# Designing a minibinder against Prp

The target is the ribosomal-processing cysteine protease Prp from Saccharibacillus.

Target sequence: MNSWDEDNPNPFVIRFYYNRKMTLCGFIAQGIIHSAPYGQDIVAAGVSTLVINTVHSLQELTKDKAEAAMTQNYTRCLLLDLQQRNRGSREAAVLLQSFEMGIYSIRNSYGEEHITIEQIQR

Starting minibinder: MSVSKEERKERAKEFLDDLDSLMKALLEKYGGDFSKMSKEDKNLHFALAQAARNIEEIMEEEEEQ

A model of the two together, with the target as the first chain:
């Protein structure tokens, strides 16, 4: 019964990573947003688009070296020089901070049951 | 390896097109009337628009160099 009817086994979590200077240096996003049926979940589509777009923009439009992985329901993007040495481009800072602001705004608007946010300092 | 200015421009356009498509879909949900959008959908639209604006500014600054 439950094995074929499980609807939300992997709730959506974004972990934002900050370096020792409290600078945002990356994130890990994992899980699934269920706010509407598949194909009609504009929130899930919007968050997924922001995640993918941010990773690709960091990789292709900045000089920063990003350690990134993208698999089904798991995305990691960390700027190693920014994390370890607090050395990052202005473009990367804008992209990451805008992504963080967007995710918080969406979570606050649509409800915390759909998007869990965690902050990690390392 | 393919980090030419033209290649970055083409990729930025792809990223912008993806964002624009979703913003258009949001507006179409409300018949193109932004004032009728829910608070939640407005905030999503704003986040998408800001992402697009950031890409445009990065590419504009690169062309000014």
């Amino acid at each position: 019964m439950n094995s074929w009817d499980e609807d939300n086994p992997n709730p959506f979590v974004i972990r934002f990573y900050y370096n020792r200077k409290m600078t945002l240096c990356g994130f890990i996003a994992q899980g699934i947003i269920h706010s509407a049926p598949y194909g009609q979940d504009i929130v899930a589509a919007g968050v997924s688009t922001l995640v993918i777009n941010t990773v690709h923009s960091l990789q292709e439009l900045t000089k920063d070296k990003a350690e990134a992985a993208m698999t089904q329901n798991y995305t990691r993007c960390l700027l190693l020089d920014l994390q370890q040495r607090n050395r990052g481009s202005r473009e990367a800072a804008v992209l990451l901070q805008s992504f963080e602001m967007g995710i918080y705004s969406i979570r606050n608007s649509y409800g915390e049951e759909h998007i869990t946010i965690e902050q990690i300092q390392r | 390896m393919s980090v030419s200015k033209e290649e970055r421009k083409e990729r930025a356009k792809e990223f912008l097109d993806d964002l624009d498509s979703l913003m258009k879909a949001l507006l179409e949900k409300y018949g193109g009337d932004f004032s009728k959008m829910s608070k939640e959908d407005k905030n999503l639209h704003f986040a998408l628009a800001q992402a697009a604006r950031n890409i445009e500014e990065i590419m504009e600054e690169e062309e000014e160099q």

All the structures and binding outcomes here come from computation, and none has been measured.

## Around the target's Leu61

What happens when the binder's Phe15 changes to Ser? The result is a predicted loss against the parent sequence, meaning the best design so far. From the binder's first helix, the Phe ring lies against the target's His56, Ser57, Glu60 and Leu61, while its backbone hydrogen-bonds to Asn53. Ser only grazes Asn53 and is probably too small to cover this patch.

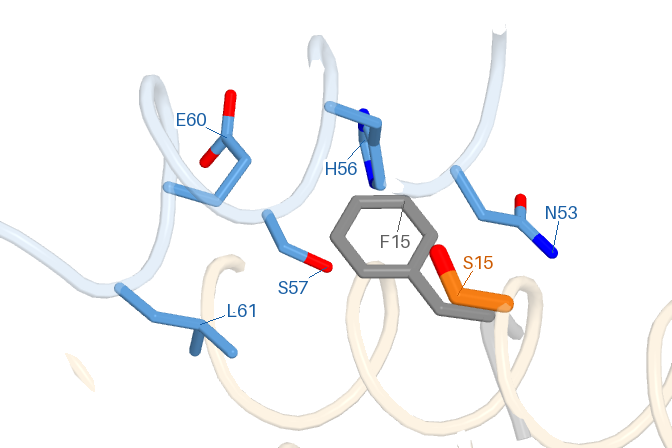
Phe15 to Ser beside Asn53, His56, Ser57, Glu60 and Leu61, with the old side chain gray, the new one orange and the target's residues blue. These views use one predicted model apiece and draw its polar contacts as dashes; only those that persist from model to model count as bonds in the text.

What about Ala12 to Gly, a turn earlier in that helix? This is also a predicted loss. Ala12 rests on the target's Leu61, whereas the mutant has no reliable modelled pose. Gly removes the methyl group and tends to loosen helices, and either effect could matter.

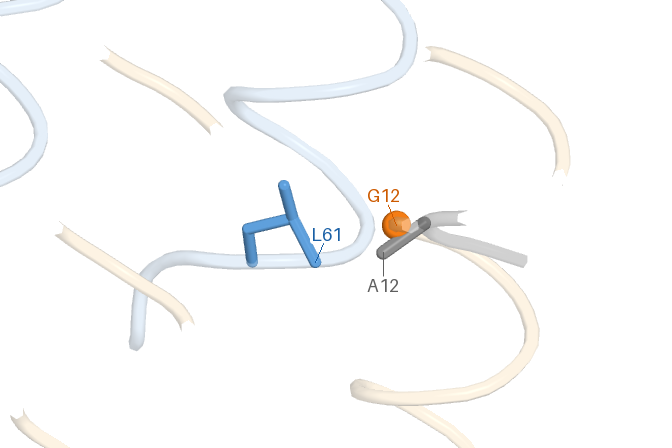
Ala12 to Gly, with the target's Leu61.

How does Ile55 to Ser fare in the binder's second helix? It brings a large predicted loss. Ile55 also leans on the target's Leu61, and with Ser the complex cannot be modelled with confidence. A small polar group is presumably a poor substitute for Ile's close hydrophobic fit.

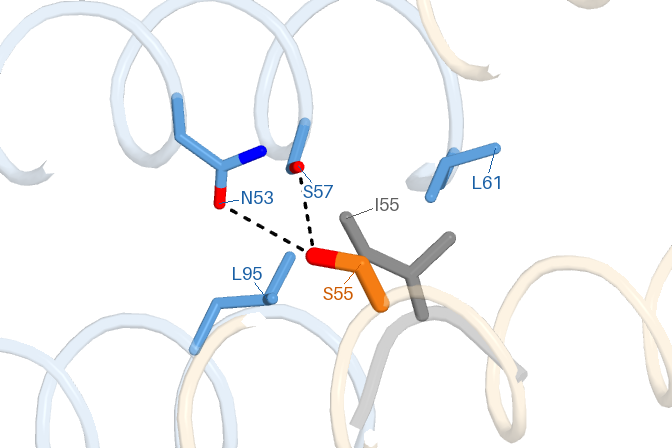
Ile55 to Ser near the target's Asn53, Ser57, Leu61 and Leu95.

## Along the target's Ile42 to Ser98 face

What does Asp18 to Pro do in the first helix? It gives a predicted gain, and Pro18 joins the parent sequence. Asp has no consistent contact with the target, and Pro just brushes Thr49. Meanwhile, the binder's Arg11 stops packing against Glu60, and Ala12 comes off Leu61. These contacts do not explain the gain, particularly as Pro usually disrupts helices.

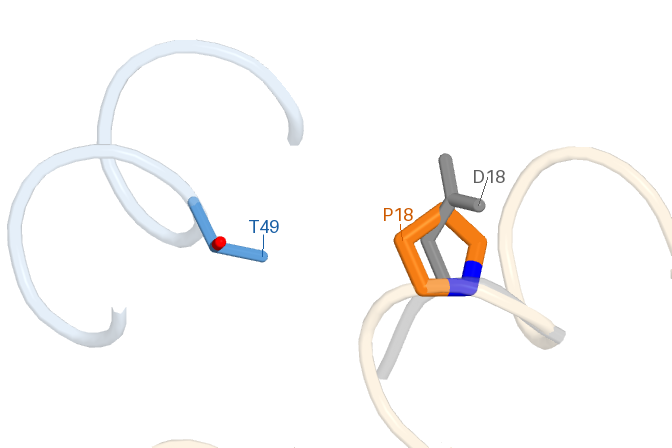
Asp18 to Pro, with the target's Thr49.

What comes of changing Ala51 to Ser in the second helix? The mutant shows a predicted loss. Ala lightly touches the target's Leu50, Asn53 and Ser98, and Ser keeps only the contacts with Leu50 and Ser98. Elsewhere, the binder's Leu19 leaves Asn53, Leu44 trades Gly46 for Ile42, and Met59 reaches Leu61. The site may be snug and poorly suited to a hydroxyl.

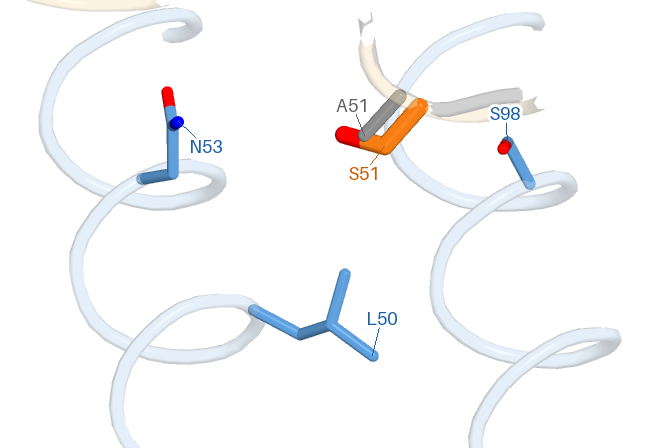
Ala51 to Ser among the target's Leu50, Asn53 and Ser98.

And Leu44 to Gln, in the same helix? A large predicted loss follows. Leu44 nestles against the target's Gly46 and Ile106, while the mutant has no dependable pose. Gln is similar in size, so the likely problem is burying a polar amide against a nonpolar surface.

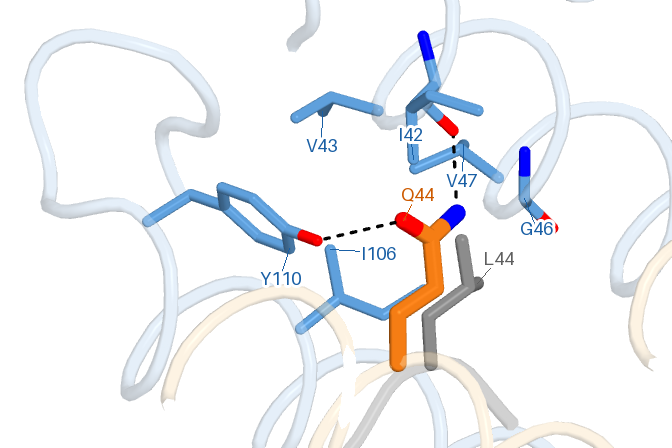
Leu44 to Gln near the target's Ile42, Gly46, Ile106 and Tyr110.

How does the binder respond to Asn54 to Arg? Here too the predicted loss is large. Asn54, in the second helix, sits against the target's Val94 and hydrogen-bonds to Ser98. With Arg, no trustworthy arrangement emerges, perhaps because a long, charged side chain is hard to accommodate beside Val94.

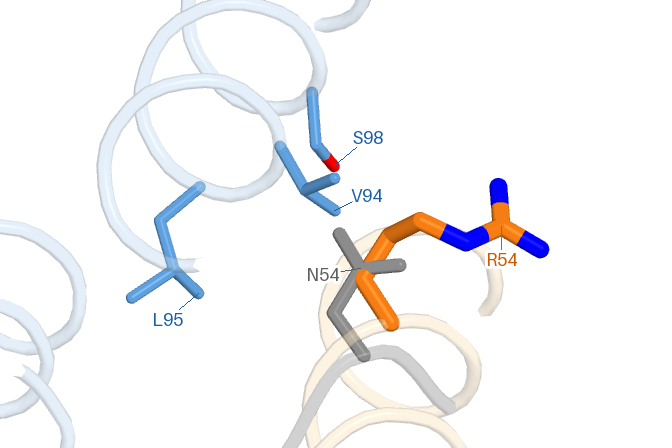
Asn54 to Arg, with the target's Val94, Leu95 and Ser98.

Where does Ala25 to Tyr take the design? It produces a predicted gain and is carried forward. From the first helix, Ala hardly reaches the target's Ile42, but Tyr settles against it. The aromatic ring plausibly covers hydrophobic surface that a methyl group leaves exposed.

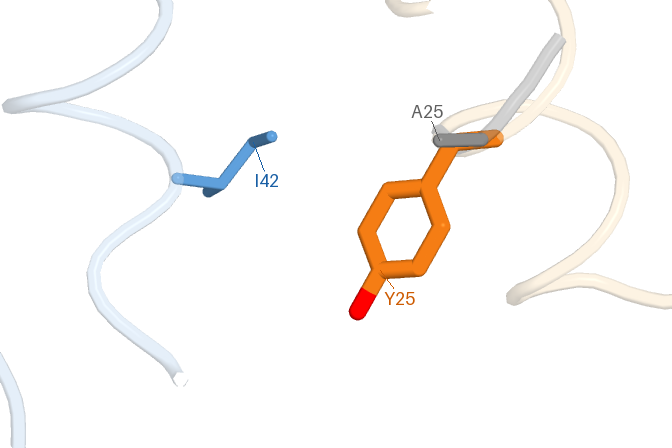
Ala25 to Tyr beside the target's Ile42.

What if the binder's Asn54 becomes Asp? That is a predicted loss. Asp keeps both the packing against the target's Val94 and the hydrogen bond to Ser98, although the binder's distant Asp41 loses its backbone hydrogen bond to Tyr110. With the local contacts intact, the cost may lie in partly burying a charge, which would also fit the Arg mutant.

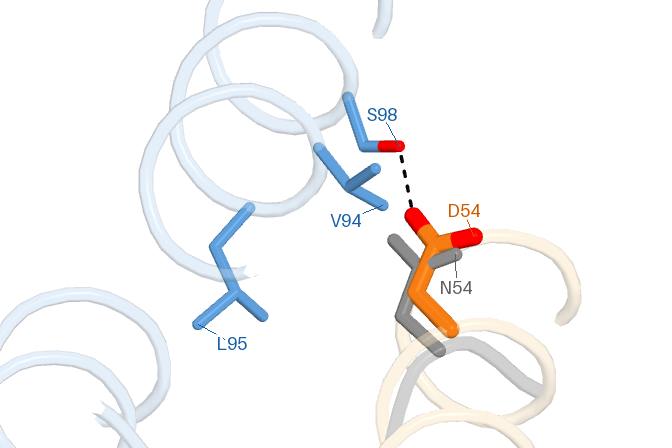
Asn54 to Asp, with the target's Val94, Leu95 and Ser98.

What is the effect of Ala51 to Leu? It is a large predicted loss. Leu presses on the target's Leu50 and Asn53, which Ala only skims, and the binder's Leu44 and Ile55 pick up Tyr110 and Ser57 respectively. Despite the added contact, the extra bulk may keep the helix from seating properly.

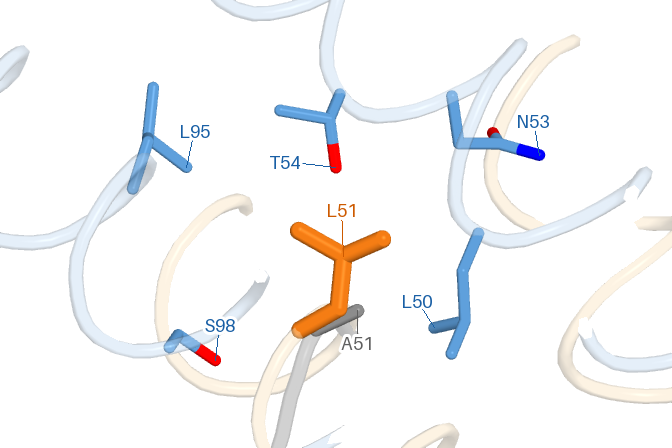
Ala51 to Leu among the target's Leu50, Asn53, Thr54, Leu95 and Ser98.

## The patch at the target's Ala45

How does Leu22 to His turn out in the first helix? The mutant takes a large predicted loss. Leu22 rests on the target's Ala45, and with His the binder's placement is uncertain. The polar imidazole ring probably suits this nonpolar spot poorly.

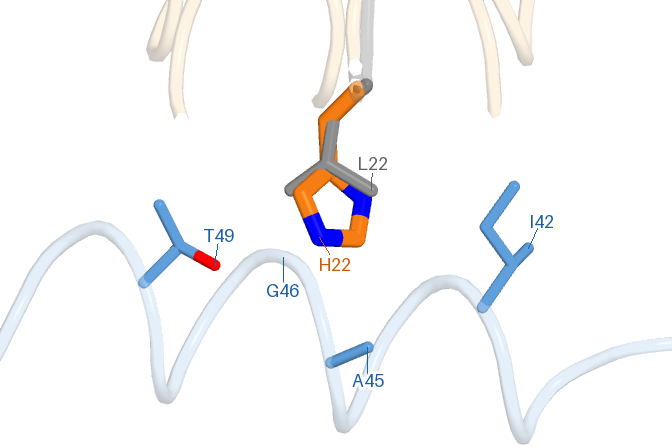
Leu22 to His near the target's Ile42, Ala45, Gly46 and Thr49.

And Leu22 to Phe? Predicted binding is essentially unchanged, so the parent sequence keeps Leu. Phe extends from the target's Ala45 across Ile42, Gly46 and Thr49, and the binder's Leu48 also meets Thr49. A ring evidently fits, which suggests that polarity is the trouble with His and that wider coverage adds little here.

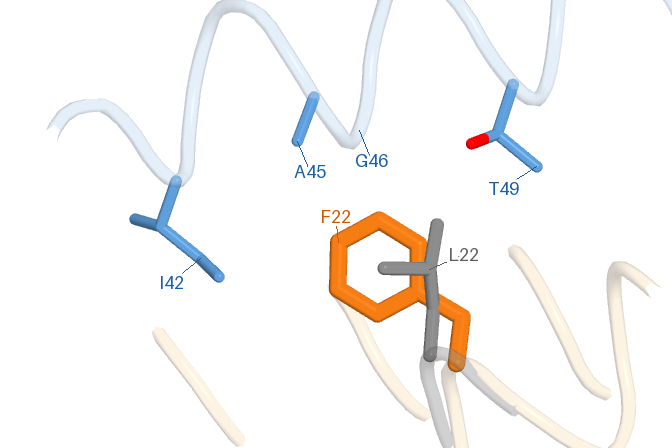
Leu22 to Phe near the target's Ile42, Ala45, Gly46 and Thr49.

## The target's Glu60, Leu95 and their neighbors

What does Arg11 to Gly do, early in the first helix? It causes a large predicted loss. In the parent sequence, Arg11 only grazes the target's Glu60. Gly makes no lasting contact, and the binder's Asp41 loses its backbone hydrogen bond to Tyr110. So light a contact hardly accounts for the outcome, but losing a positive charge near Glu60 and loosening the helix may both contribute.

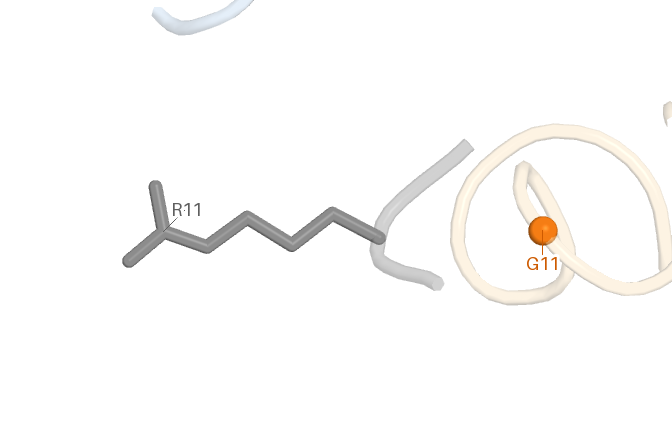
Arg11 to Gly, with the old binder laid onto the new pose and no target residue close enough to be drawn.

How about Ile58 to Val, late in the second helix? This change is a large predicted loss as well. Ile58 lies against the target's Glu91 and Leu95, and the mutant yields no convincing pose. Val is just one carbon smaller, so the contact seems to depend on Ile's full reach.

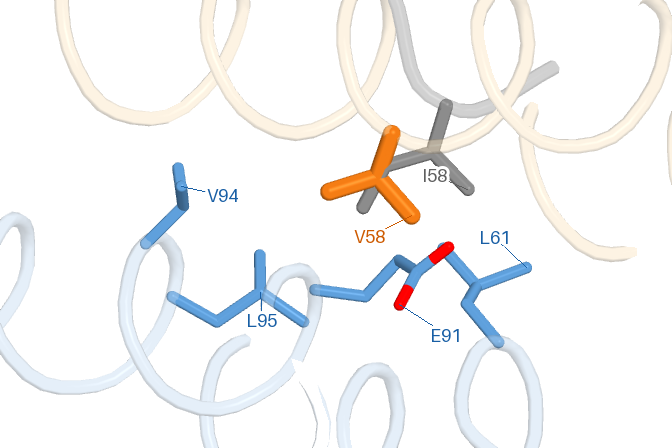
Ile58 to Val near the target's Leu61, Glu91, Val94 and Leu95.

What happens with Asn54 to Leu? There is no real predicted change, and Asn stays. Leu gives up the hydrogen bond to the target's Ser98 but packs against Leu95 as well as Val94, while the binder's Arg11 gains a hydrogen bond to the Glu60 backbone. Hydrophobic contact may make up for the lost bond. Taken with Arg and Asp, this points to a preference for an uncharged side chain.

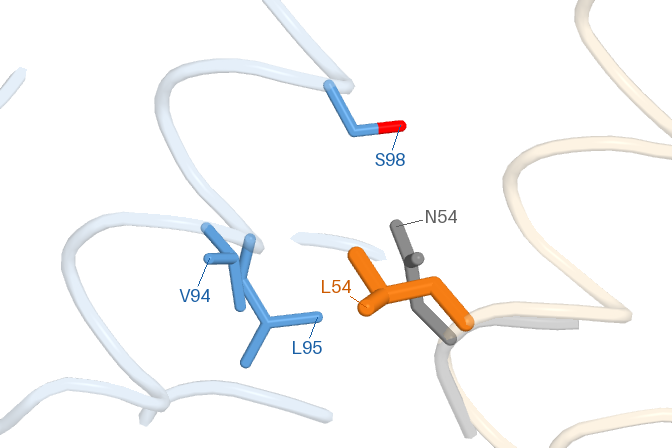
Asn54 to Leu, with the target's Val94, Leu95 and Ser98.

What about swapping Ile55 to Leu? The predicted loss is large. Ile's contact with the target's Leu61 gives way to a complex with no well-defined pose. Leu is just as big and about as hydrophobic, so this mutant and the Ser one together suggest that Ile's particular branched shape matters.

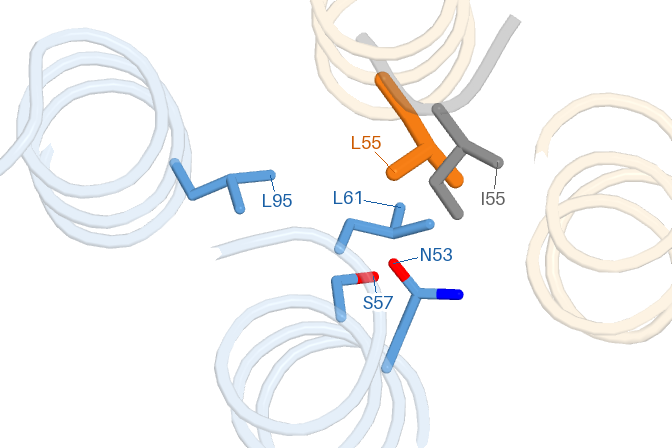
Ile55 to Leu near the target's Asn53, Ser57, Leu61 and Leu95.

## From the target's Tyr110 across to Leu61

How does Glu40 to Gln fare at the start of the second helix? It registers a predicted loss. Gln still lies against the target's Ser109 and Tyr110, but the backbone hydrogen bonds from binder positions 40 and 41 to Tyr110 both disappear. A negative charge often stabilizes the start of a helix, so Glu may help hold that backbone in place.

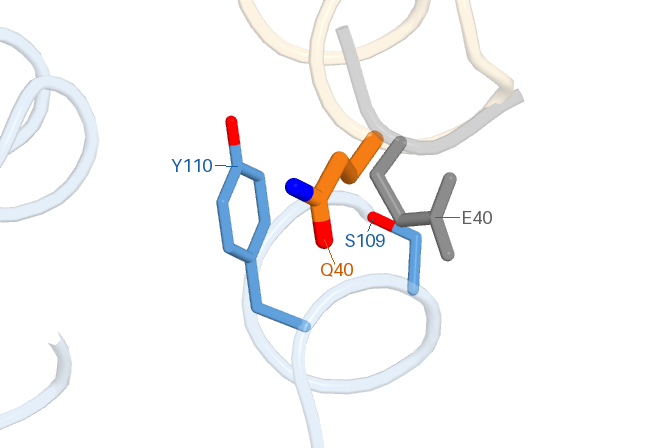
Glu40 to Gln beside the target's Ser109 and Tyr110.

What follows from Ala12 to Val? A predicted gain results, and Val12 enters the parent sequence. Ala12 by now has no steady contact with the target, whereas Val lightly touches Leu61. The binder's Arg8 also gains a hydrogen bond to the Glu60 backbone, Leu19 meets Thr49, and Ile58 reaches Leu61. Given the loss with Gly, a little more nonpolar bulk here may help the binder settle around Leu61.

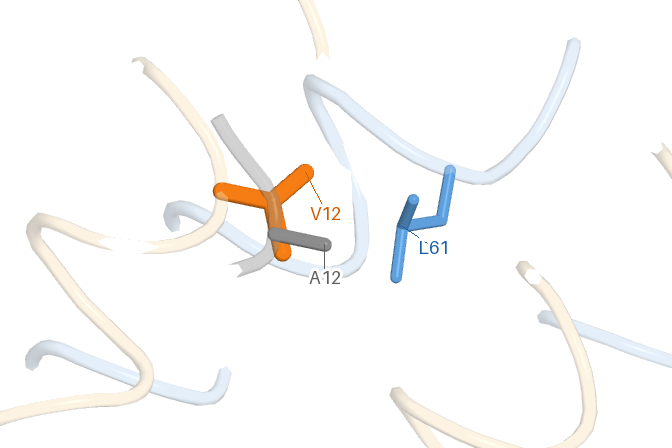
Ala12 to Val, with the target's Leu61.

What does Ala51 to Trp do? It leads to a large predicted loss. Where Ala makes only glancing contact, Trp presses against the target's Leu50, Asn53, Thr54, Leu95, Ser98 and Phe99. The binder's Arg8 and Val12 pack against Leu61 and Phe15 against Asn53, but Leu19, Leu44 and Ala47 pull away from Asn53, Gly46 and Gly102 respectively. The ring probably acts as a wedge, consistent with a tight site where Ala beats Ser and Leu too.

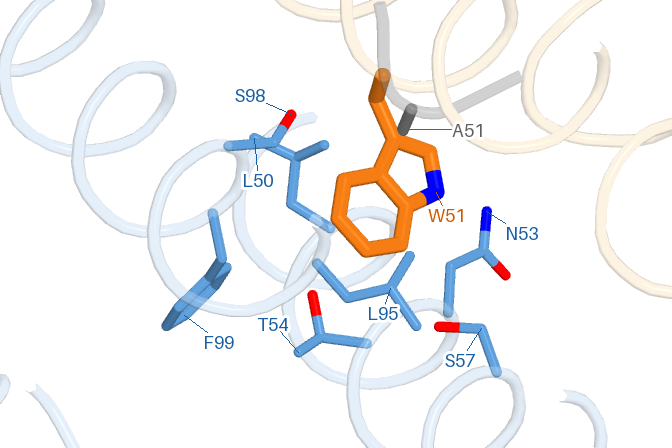
Ala51 to Trp among the target's Leu50, Asn53, Thr54, Leu95, Ser98 and Phe99.

## The whole interface

The best design combines Asp18 to Pro, Ala25 to Tyr and Ala12 to Val. Together they give a large predicted gain over the starting minibinder, with a confidently modelled interface.

Final sequence: MSVSKEERKERVKEFLDPLDSLMKYLLEKYGGDFSKMSKEDKNLHFALAQAARNIEEIMEEEEEQ

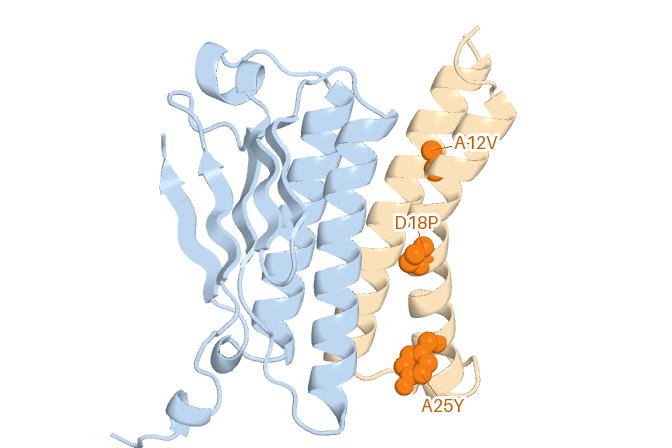
The final complex, with the target pale blue, the binder pale orange and the side chains that differ from the start shown as orange spheres.

The predictions favor closely fitted hydrophobic side chains on both binder helices. In the first, that means Phe15 over the target's His56, Ser57 and Glu60, Val12 near Leu61, Leu or Phe at 22 on Ala45, and Tyr25 on Ile42. In the second, it means Leu44 against Gly46 and Ile106, Ile55 on Leu61, and Ile58 against Leu61, Glu91 and Leu95.

Binder position 51 does best as Ala, and position 54 as an uncharged Asn or Leu beside the target's Val94. At the edges, the predictions favor Arg11, which forms a salt bridge with the target's Glu60 in the final design, and Glu40 beside Tyr110. Pro18 is favored too, though for no clear reason.

The predictions argue against Gly at binder positions 11 and 12, polar replacements at 15, 22, 44 and 55, a charge at 54, and added bulk or a hydroxyl at 51. Even Ile55 to Leu and Ile58 to Val carry large predicted losses, so this target appears to want the exact shape of a side chain as much as its hydrophobicity.